The target is a GIY-YIG domain-containing protein from Pseudomonadota.

Target sequence: MTKPWYLYLIECTDGSIYTGITVDVAARYLSHCQGRGARYTRAHPPRQLLGYECHPDRSSASRAEYRIKQLSPPAKRKYALNLTQTFESEVAASSESGEPCQP

Starting nanobody, numbered sequentially along the chain: EVQLVESGGRLVRTGGSLRLSCAASGLTGTVLIGSWFRQAPGKEREVVADIRADSDSIWHADFVKGRFTISRDNAKNTVYLQMNSLKPEDTAVYYCARIERTGRRIQLHWGQGTQVTVSS

Predicted complex (target, then binder):
């Protein structure tokens, strides 16, 4: 079994949205806030983590990343909000055993 | 509502030691990472050390390796920074930070900072 990967979206202070993938959302987000995450977020400081989604492997996360990066900023924001709403409306019992999505 | 309060910063001489504390209140989720940052006058904020809550995995920046040690006390909801062999270059405001997960939400919280001054 491969380890899960996550697609995540960060809102920057200038209103732009950074999209990336990682195995560890908390550590990666902290790195972005420290100026150690990416050239883009060093120039465009993070304001908040908008959302993230679990993928079964890096290949799946990468395909999602390519698709999401091509969206306009309003579409990226809507995508991120839907990730939060989906989690809030779903029952925890629907999660699969054995591979919990923990960012 | 979440409050991170640093304490322990003061004036010390070169070669001295300090222990900084960061007590947290108002956290309702799981702390994933505790961290210490510093900012010297006129310089960009920089990370000093991180500790992961789930594995006790620790990282220290190269400029403090061997001199500073991050640790935590879960019973007191407190993260510490033991600072040894202090140099004038360590003079800065030290901030603690915490990454908290509540459900699917991940947030970075900051403390107010504590001043450390190292004199020659």
């Amino acid at each position: 079994m491969t380890k899960p990967w996550y697609l995540y979206l960060i809102e920057c202070t200038d209103g732009s949205i950074y999209t990336g993938i990682t195995v560890d959302v908390a550590a990666r987000y902290l790195s972005h806030c420290q100026g150690r995450g990416a050239r883009y977020t060093r120039a465009h400081p993070p304001r908040q983590l908008l959302g993230y989604e679990c993928h079964p492997d890096r290949s799946s996360a990468s395909r999602a990343e390519y698709r999401i990066k091509q969206l306009s900023p309003p579409a990226k924001r809507k995508y991120a909000l839907n990730l939060t709403q989906t989690f809030e409306s779903e029952v925890a019992a629907s999660s699969e055993s054995g591979e919990p999505c923990q960012p | 509502e979440v409050q991170l309060v640093e304490s322990g910063g003061r004036l010390v001489r070169t070669g001295g030691s300090l222990r900084l504390s960061c007590a947290a209140s108002g956290l309702t989720g799981t702390v994933l990472i505790g961290s210490w940052f510093r900012q010297a006058p006129g310089k960009e904020r920089e990370v000093v050390a991180d500790i992961r809550a789930d594995s006790d995995s620790i990282w220290h920046a190269d400029f403090v390796k061997g001199r500073f040690t991050i640790s935590r006390d879960n019973a007191k909801n407190t993260v510490y920074l033991q600072m040894n062999s202090l140099k004038p270059e360590d003079t800065a405001v030290y901030y603690c930070a915490r990454i908290e997960r509540t459900g699917r939400r991940i947030q970075l919280h900051w403390g107010q900072g504590t001043q450390v001054t190292v004199s020659s």

Every structure and binding effect described here is a computational prediction, not a measurement.

## Round 1: Position 52

The binder with Arg52→Tyr is expected to bind less avidly than the running best, here the starting design. In CDR2, Arg52 forms a salt bridge with target Asp24. Tyrosine cannot supply the positive charge, a likely reason for the setback, although the variant's pose is uncertain.

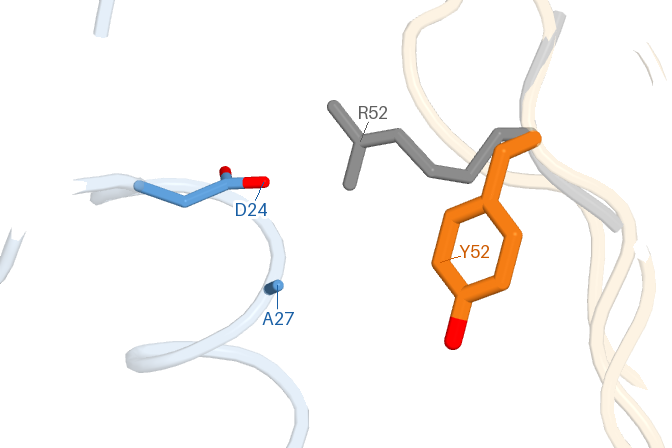
Arg52→Tyr overlaid on the earlier pose, with the old side chain gray, the new one orange, and target Asp24 and Ala27 blue. Throughout, dashed lines are the polar contacts of just the one model drawn; a bond that most other predictions lack is treated as absent in the text.

## Round 2: Positions 105 and 106

Predicted binding after Arg105→Ile/Ile106→Trp is sharply reduced. In CDR3, Arg105 only grazes target Tyr52, whereas Ile106 nestles against target Val25, Leu49, Tyr52 and Pro103. The variant cannot be placed reliably. Tryptophan may be too bulky for this site, but the two mutations' effects cannot be separated.

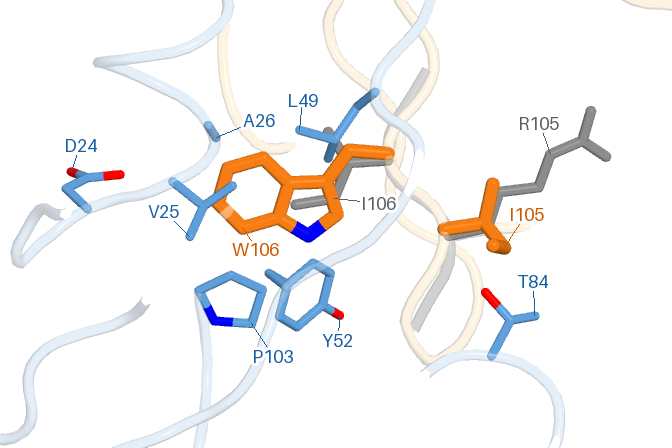
Arg105→Ile/Ile106→Trp overlaid on the earlier pose, near target Val25, Leu49 and Tyr52.

## Round 3: Position 104

Carrying Arg104→Thr, the modelled complex appears far less stable than the running best. Arg104, in CDR3, lies against target Tyr52 and Phe87, and its backbone hydrogen-bonds to Tyr52. No dependable pose emerges with threonine, whose short, branched side chain probably cannot cover these rings.

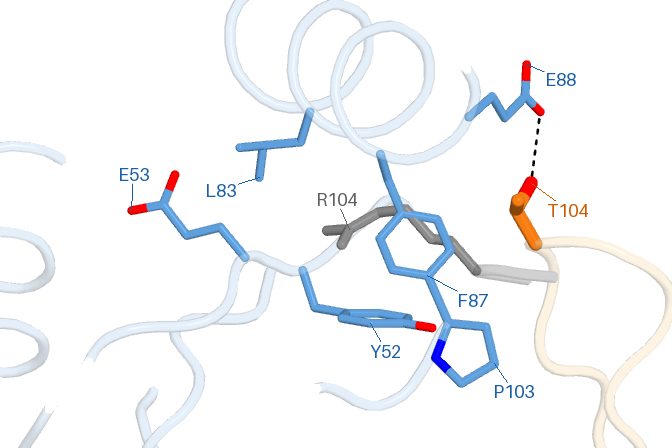
Arg104→Thr with target Tyr52, Leu83 and Phe87.

## Round 4: Positions 57 and 100

With Ser57→Asp/Glu100→Val, the binder is predicted to bind more avidly and becomes the running best. Neither position 57 in CDR2 nor position 100 in CDR3 touches the target consistently, before or after, so the contacts do not explain the gain. Both mutations are carried forward.

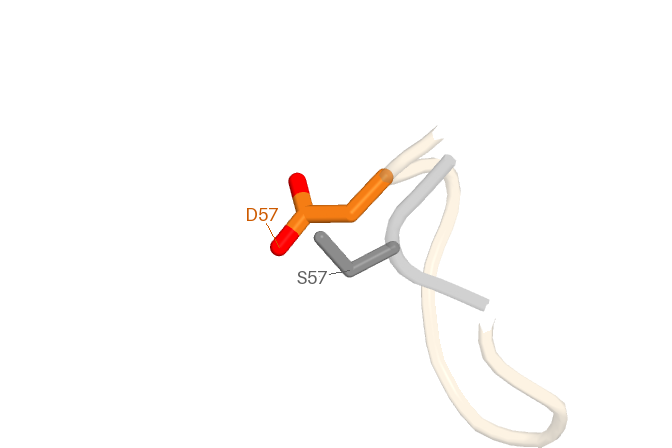
Ser57→Asp, with no target residue close enough to draw.

## Round 5: Position 104

Computed binding improves after Arg104→Phe, which joins the running best. Arginine rests against target Tyr52, Phe87 and Glu88 and hydrogen-bonds to the backbone of target Cys101. Phenylalanine gives up Glu88 and Cys101 but adds target Gly51, Leu83 and Thr84, keeping the backbone hydrogen bond to Tyr52. This largely nonpolar patch seems to suit a hydrophobic group better than a charged one.

Elsewhere, binder Val47 gains contact with target Arg36, binder Asp50 loses a hydrogen bond to target Gln34, and binder Ile106 leaves target Pro103.

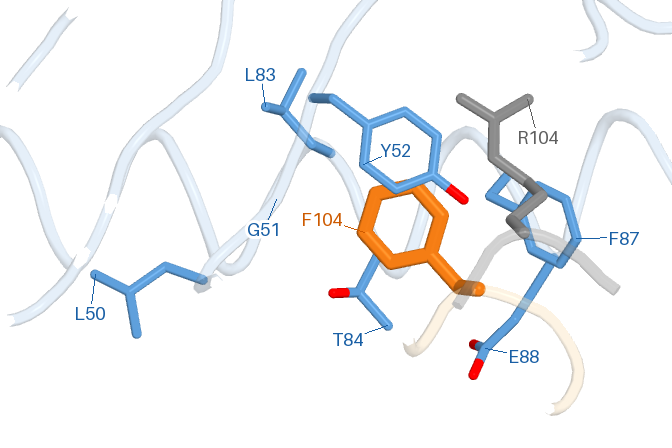
Arg104→Phe among target Gly51, Tyr52, Leu83, Thr84 and Phe87.

## Round 6: Position 101

With Arg101→Phe, the predicted complex looks much less stable than the running best. Arg101 in CDR3 leans on target Pro103, and the variant has no well-defined pose. That modest contact hardly explains so large a loss, though the arginine's charge may matter.

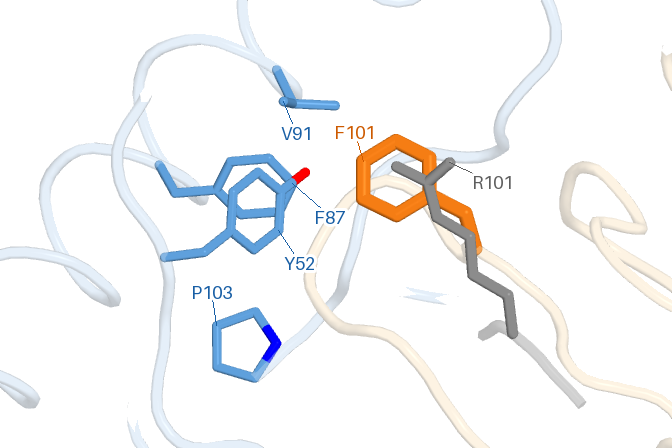
Arg101→Phe with target Tyr52, Phe87, Val91 and Pro103.

## Round 7: Positions 103 and 104

The binder with Gly103→Leu/Phe104→Tyr is expected to bind far less avidly than the running best. Gly103 in CDR3 just brushes target Tyr52 and Phe87, beside the patch that binder Phe104 fills. The variant's placement is unresolved. Either a side chain at 103 or a hydroxyl in the nonpolar patch could be responsible.

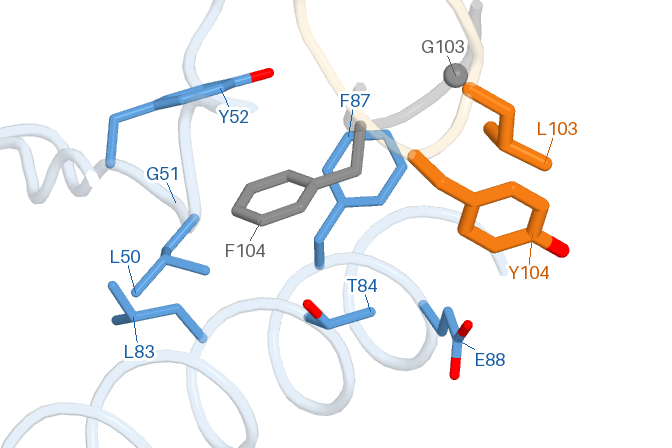
Gly103→Leu/Phe104→Tyr overlaid on the earlier pose, near target Tyr52, Leu83 and Phe87.

## Round 8: Positions 50 and 106

Predicted binding falls steeply after Asp50→Arg/Ile106→Val. Asp50 in CDR2 forms a salt bridge with target Arg36, while binder Ile106 contacts target Val25, Leu49 and Tyr52. Arginine would bring like charges together, and valine would trim the nonpolar contact. With no trustworthy pose, both explanations remain open.

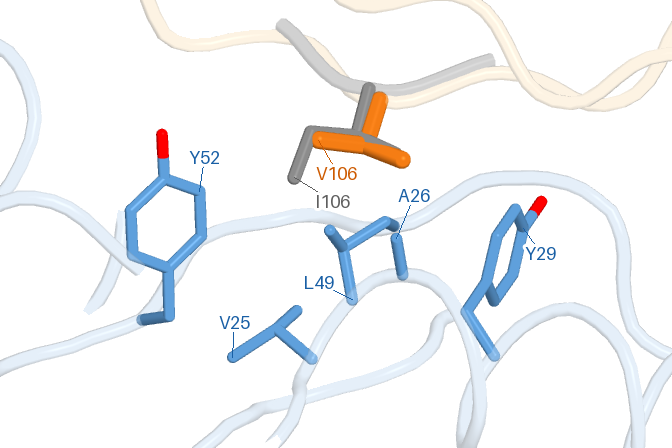
Ile106→Val overlaid on the earlier pose, near target Val25, Leu49 and Tyr52.

## Round 9: Positions 35 and 99

Carrying Ser35→Ile/Ile99→Phe, the modelled complex appears far less stable than the running best. Ser35 in CDR1 hydrogen-bonds to target Gln34, and Ile99 in CDR3 sits against Ala26 and Leu30 on the same target helix. The mutations remove a hydroxyl and enlarge both side chains, which may crowd the helix, though the new arrangement is uncertain.

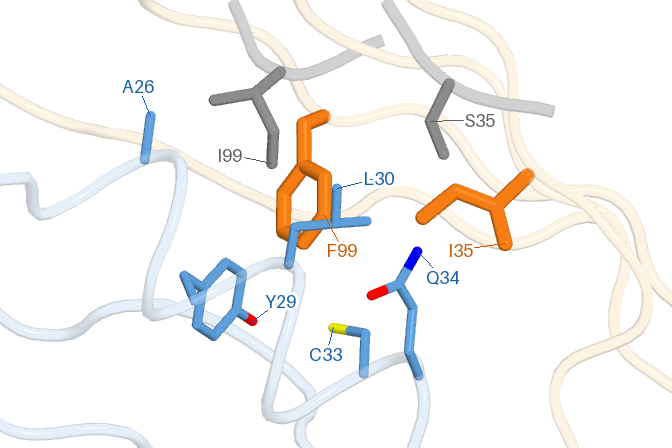
Ser35→Ile/Ile99→Phe with target Ala26, Leu30 and Gln34.

## Round 10: Position 50

The binder with Asp50→Gln is predicted to bind less avidly than the running best. The salt bridge to target Arg36 disappears, and glutamine only skims target Leu30 and Gln34. Binder Phe37 and Leu108 gain contact with that leucine, apparently too little to replace the charge pair.

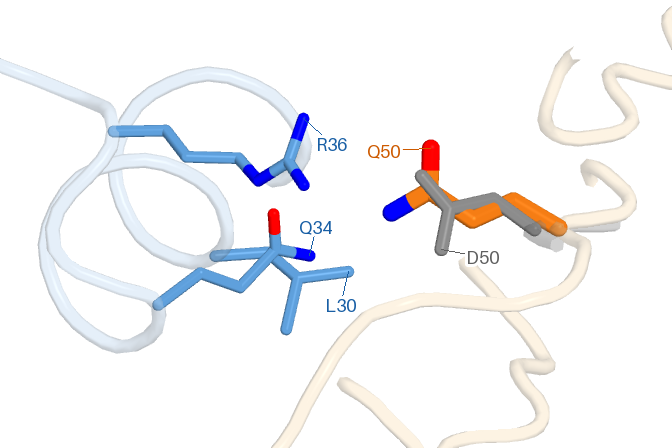
Asp50→Gln with target Leu30, Gln34 and Arg36.

## Round 11: Positions 104 and 106

Computed binding after Phe104→Met/Ile106→Tyr is about unchanged, and the running best stands. Methionine keeps target Tyr52, Thr84 and Phe87 but loses Gly51, Leu83 and the backbone hydrogen bond. Tyrosine retains the isoleucine's partners, adds target Ala26 and Tyr29, and makes a main-chain hydrogen bond with target Leu49.

Binder Arg105 also gains target Leu50, while binder Ile33, Val47 and Ile99 lose target Ala27, Arg36 and Ala26, respectively. The gains and losses plausibly cancel.

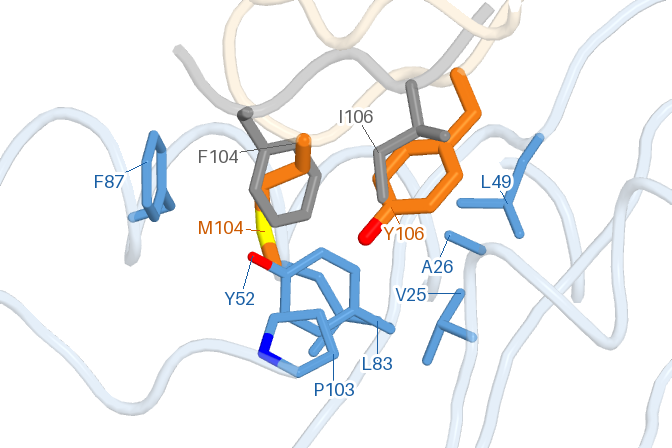
Phe104→Met/Ile106→Tyr with target Val25, Leu49, Tyr52 and Phe87.

## Round 12: Position 103

With Gly103→Trp, the predicted complex seems much less stable than the running best. Where glycine lightly touches target Tyr52 and Phe87, tryptophan reaches target Val91. Its neighbour Phe104 loses its packing against target Gly51 and Tyr52, along with its backbone hydrogen bond. The bulky ring appears to buy a peripheral contact by unseating a central one.

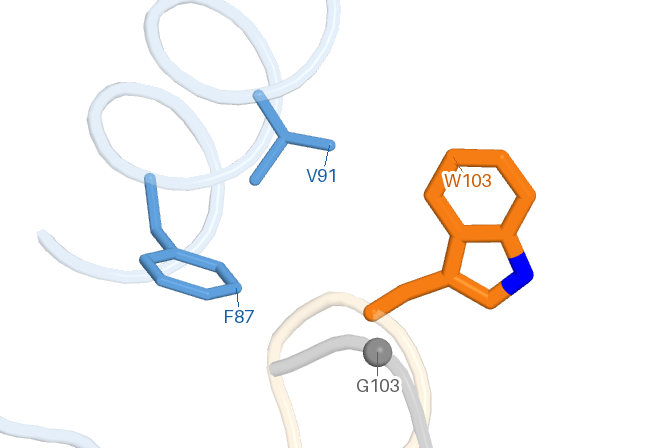
Gly103→Trp with target Phe87 and Val91.

## Round 13: Position 104

The binder with Phe104→Pro is expected to bind less avidly than the running best. Proline keeps the backbone hydrogen bond to target Tyr52 and touches target Thr84, Phe87 and Glu88, but no longer packs against Gly51, Tyr52 or Leu83. The hydrogen bond alone seems a poor substitute for side-chain reach.

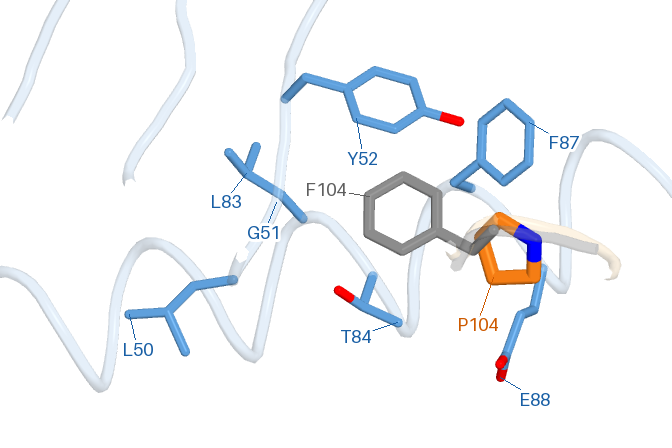
Phe104→Pro with target Tyr52, Thr84, Phe87 and Glu88.

## Round 14: Positions 103 and 107

Predicted binding after Gly103→Phe/Gln107→Tyr is greatly reduced. Both original CDR3 residues make only glancing contacts, Gly103 with target Tyr52 and Phe87, and Gln107 with target Tyr29. The variant finds no convincing pose. The result fits a need for glycine at 103, but Tyr107 may contribute.

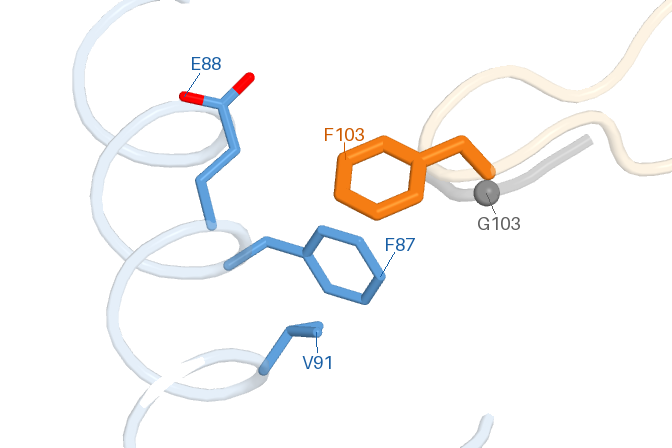
Gly103→Phe overlaid on the earlier pose, near target Phe87, Glu88 and Val91.

## Round 15: Position 103

Carrying Gly103→Leu alone, the modelled complex appears far less stable than the running best, and its geometry is uncertain. Glycine hardly engages target Tyr52 and Phe87, so its value probably lies in its small size or backbone freedom. Leucine here suffices for a loss like that of round 7, leaving the effect of Phe104→Tyr unknown.

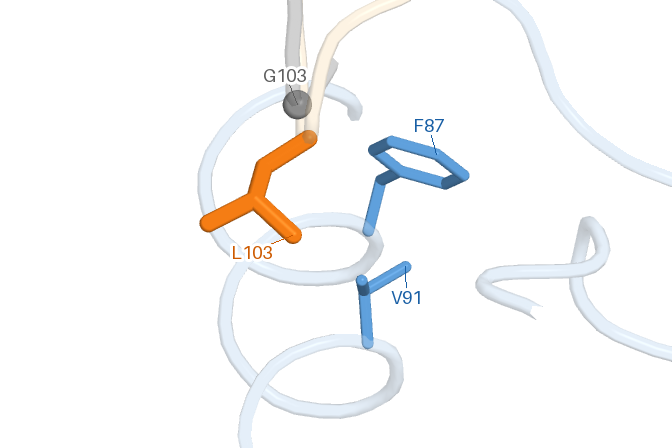
Gly103→Leu with target Phe87 and Val91.

## Round 16: Positions 99 and 104

The binder with Ile99→Leu/Phe104→Leu is predicted to bind more avidly and becomes the running best. Leu99 keeps target Ala26 and exchanges Leu30 for Tyr29. Leu104 holds target Tyr52, Leu83 and Phe87 and adds Pro100, giving up Gly51, Thr84 and the backbone hydrogen bond.

Binder Arg101 and Arg105 gain target Tyr52 and Leu50, respectively, and binder Ile106 trades target Tyr52 for Tyr29. Binder Ile33 and Val47 lose target Ala27 and Arg36. CDR3 may settle better as a whole, and neither mutation can take sole credit.

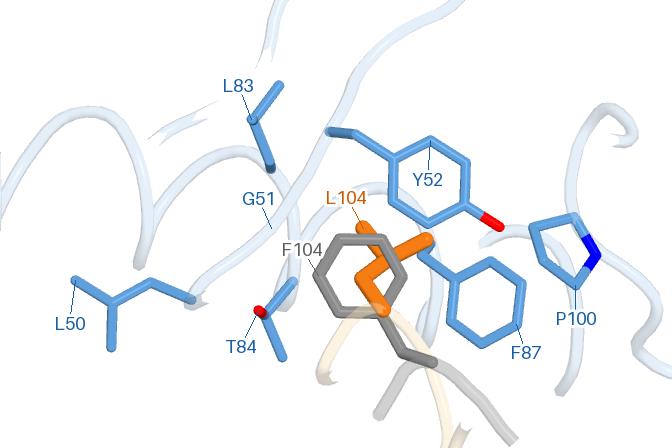
Phe104→Leu with target Tyr52, Leu83, Phe87 and Pro100.

## Round 17: Position 52

Computed binding after Arg52→Tyr, now made in the updated running best, drops sharply. The mutation again removes the salt bridge to target Asp24 and leaves the pose in doubt. A loss in both backgrounds suggests that this charge pair anchors the binder.

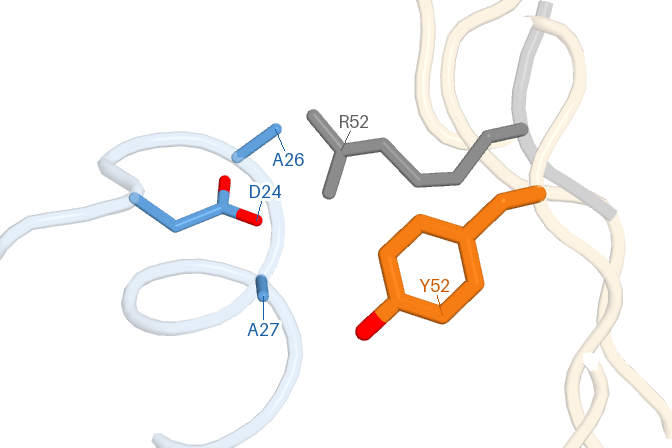
Arg52→Tyr with target Asp24, Ala26 and Ala27.

## Round 18: Positions 105 and 106

With Arg105→Gly/Ile106→Thr, the predicted complex looks far less stable than the running best. Arg105 lies against target Leu50, while Ile106 contacts target Tyr29 and Leu49 and hydrogen-bonds to the latter, backbone to backbone. The variant cannot be positioned reliably. Glycine may loosen this segment, and threonine would put a small polar group on a nonpolar surface.

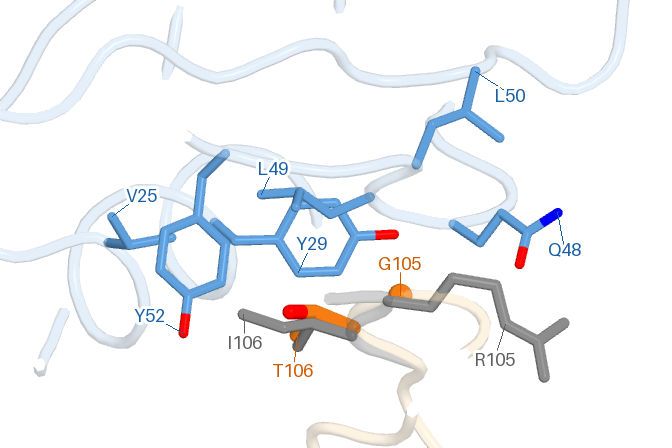
Arg105→Gly/Ile106→Thr overlaid on the earlier pose, near target Tyr29, Leu49 and Leu50.

## Round 19: Position 105

The binder with Arg105→Ser is expected to bind about as avidly as the running best, and the mutation is not kept. Serine replaces packing against target Leu50 with hydrogen bonds to target Gln48 and the Leu49 backbone. Binder Gln107 also meets Gln48, and the exchange seems roughly even.

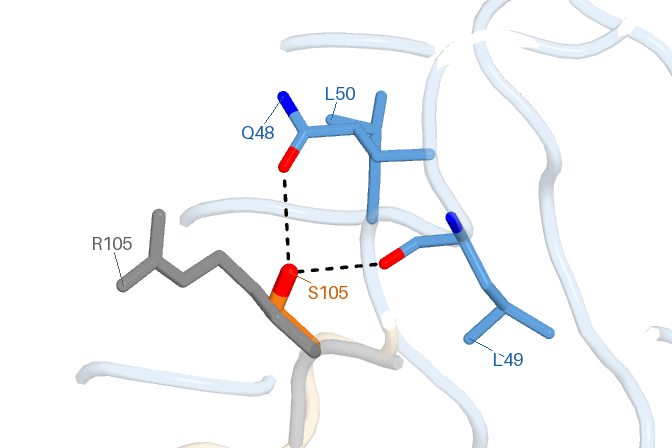
Arg105→Ser with target Gln48, Leu49 and Leu50.

## What the predictions favor

The best design overall comes from round 16. It differs from the start by Ser57→Asp/Ile99→Leu/Glu100→Val/Arg104→Leu and is predicted to bind far better, with a confidently modelled interface.

Final sequence: EVQLVESGGRLVRTGGSLRLSCAASGLTGTVLIGSWFRQAPGKEREVVADIRADSDDIWHADFVKGRFTISRDNAKNTVYLQMNSLKPEDTAVYYCARLVRTGLRIQLHWGQGTQVTVSS

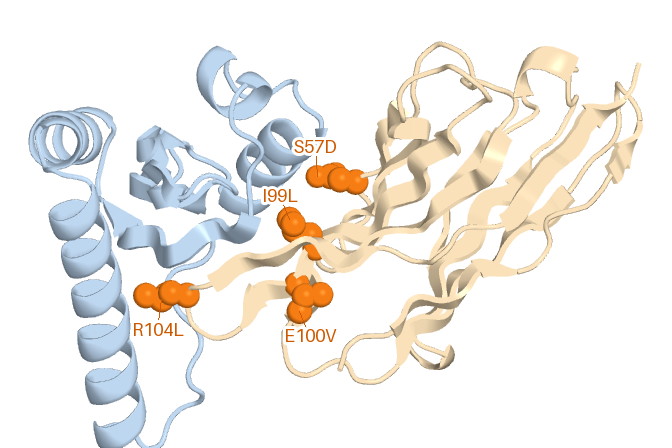
The final complex, with the target pale blue, the binder pale orange, and side chains that differ from the start as orange spheres.

The predictions favor a CDR3 that lays hydrophobic side chains across the target's strand and helices. Binder position 104 does best with leucine or phenylalanine against target Tyr52, Leu83 and Phe87. Position 106 suits isoleucine beside target Tyr29 and Leu49, with tyrosine tolerated alongside Met104. Binder Leu32, Ile33, Phe37, Val47, Leu99 and Leu108 cover the target helix from Ala26 to Gln34.

Among charged residues, the predictions favor binder Arg52 opposite target Asp24, and binder Arg101, which pairs with target Glu99 in the final model. Binder Asp50 is preferred to glutamine, although its bridge to target Arg36 is not among the final contacts. Position 105 accepts arginine or serine.

They disfavor removing the charges at binder positions 50, 52 and 101, shortening 104 to threonine or proline, and replacing Gly103 with a bulky residue, however little the glycine itself touches the target.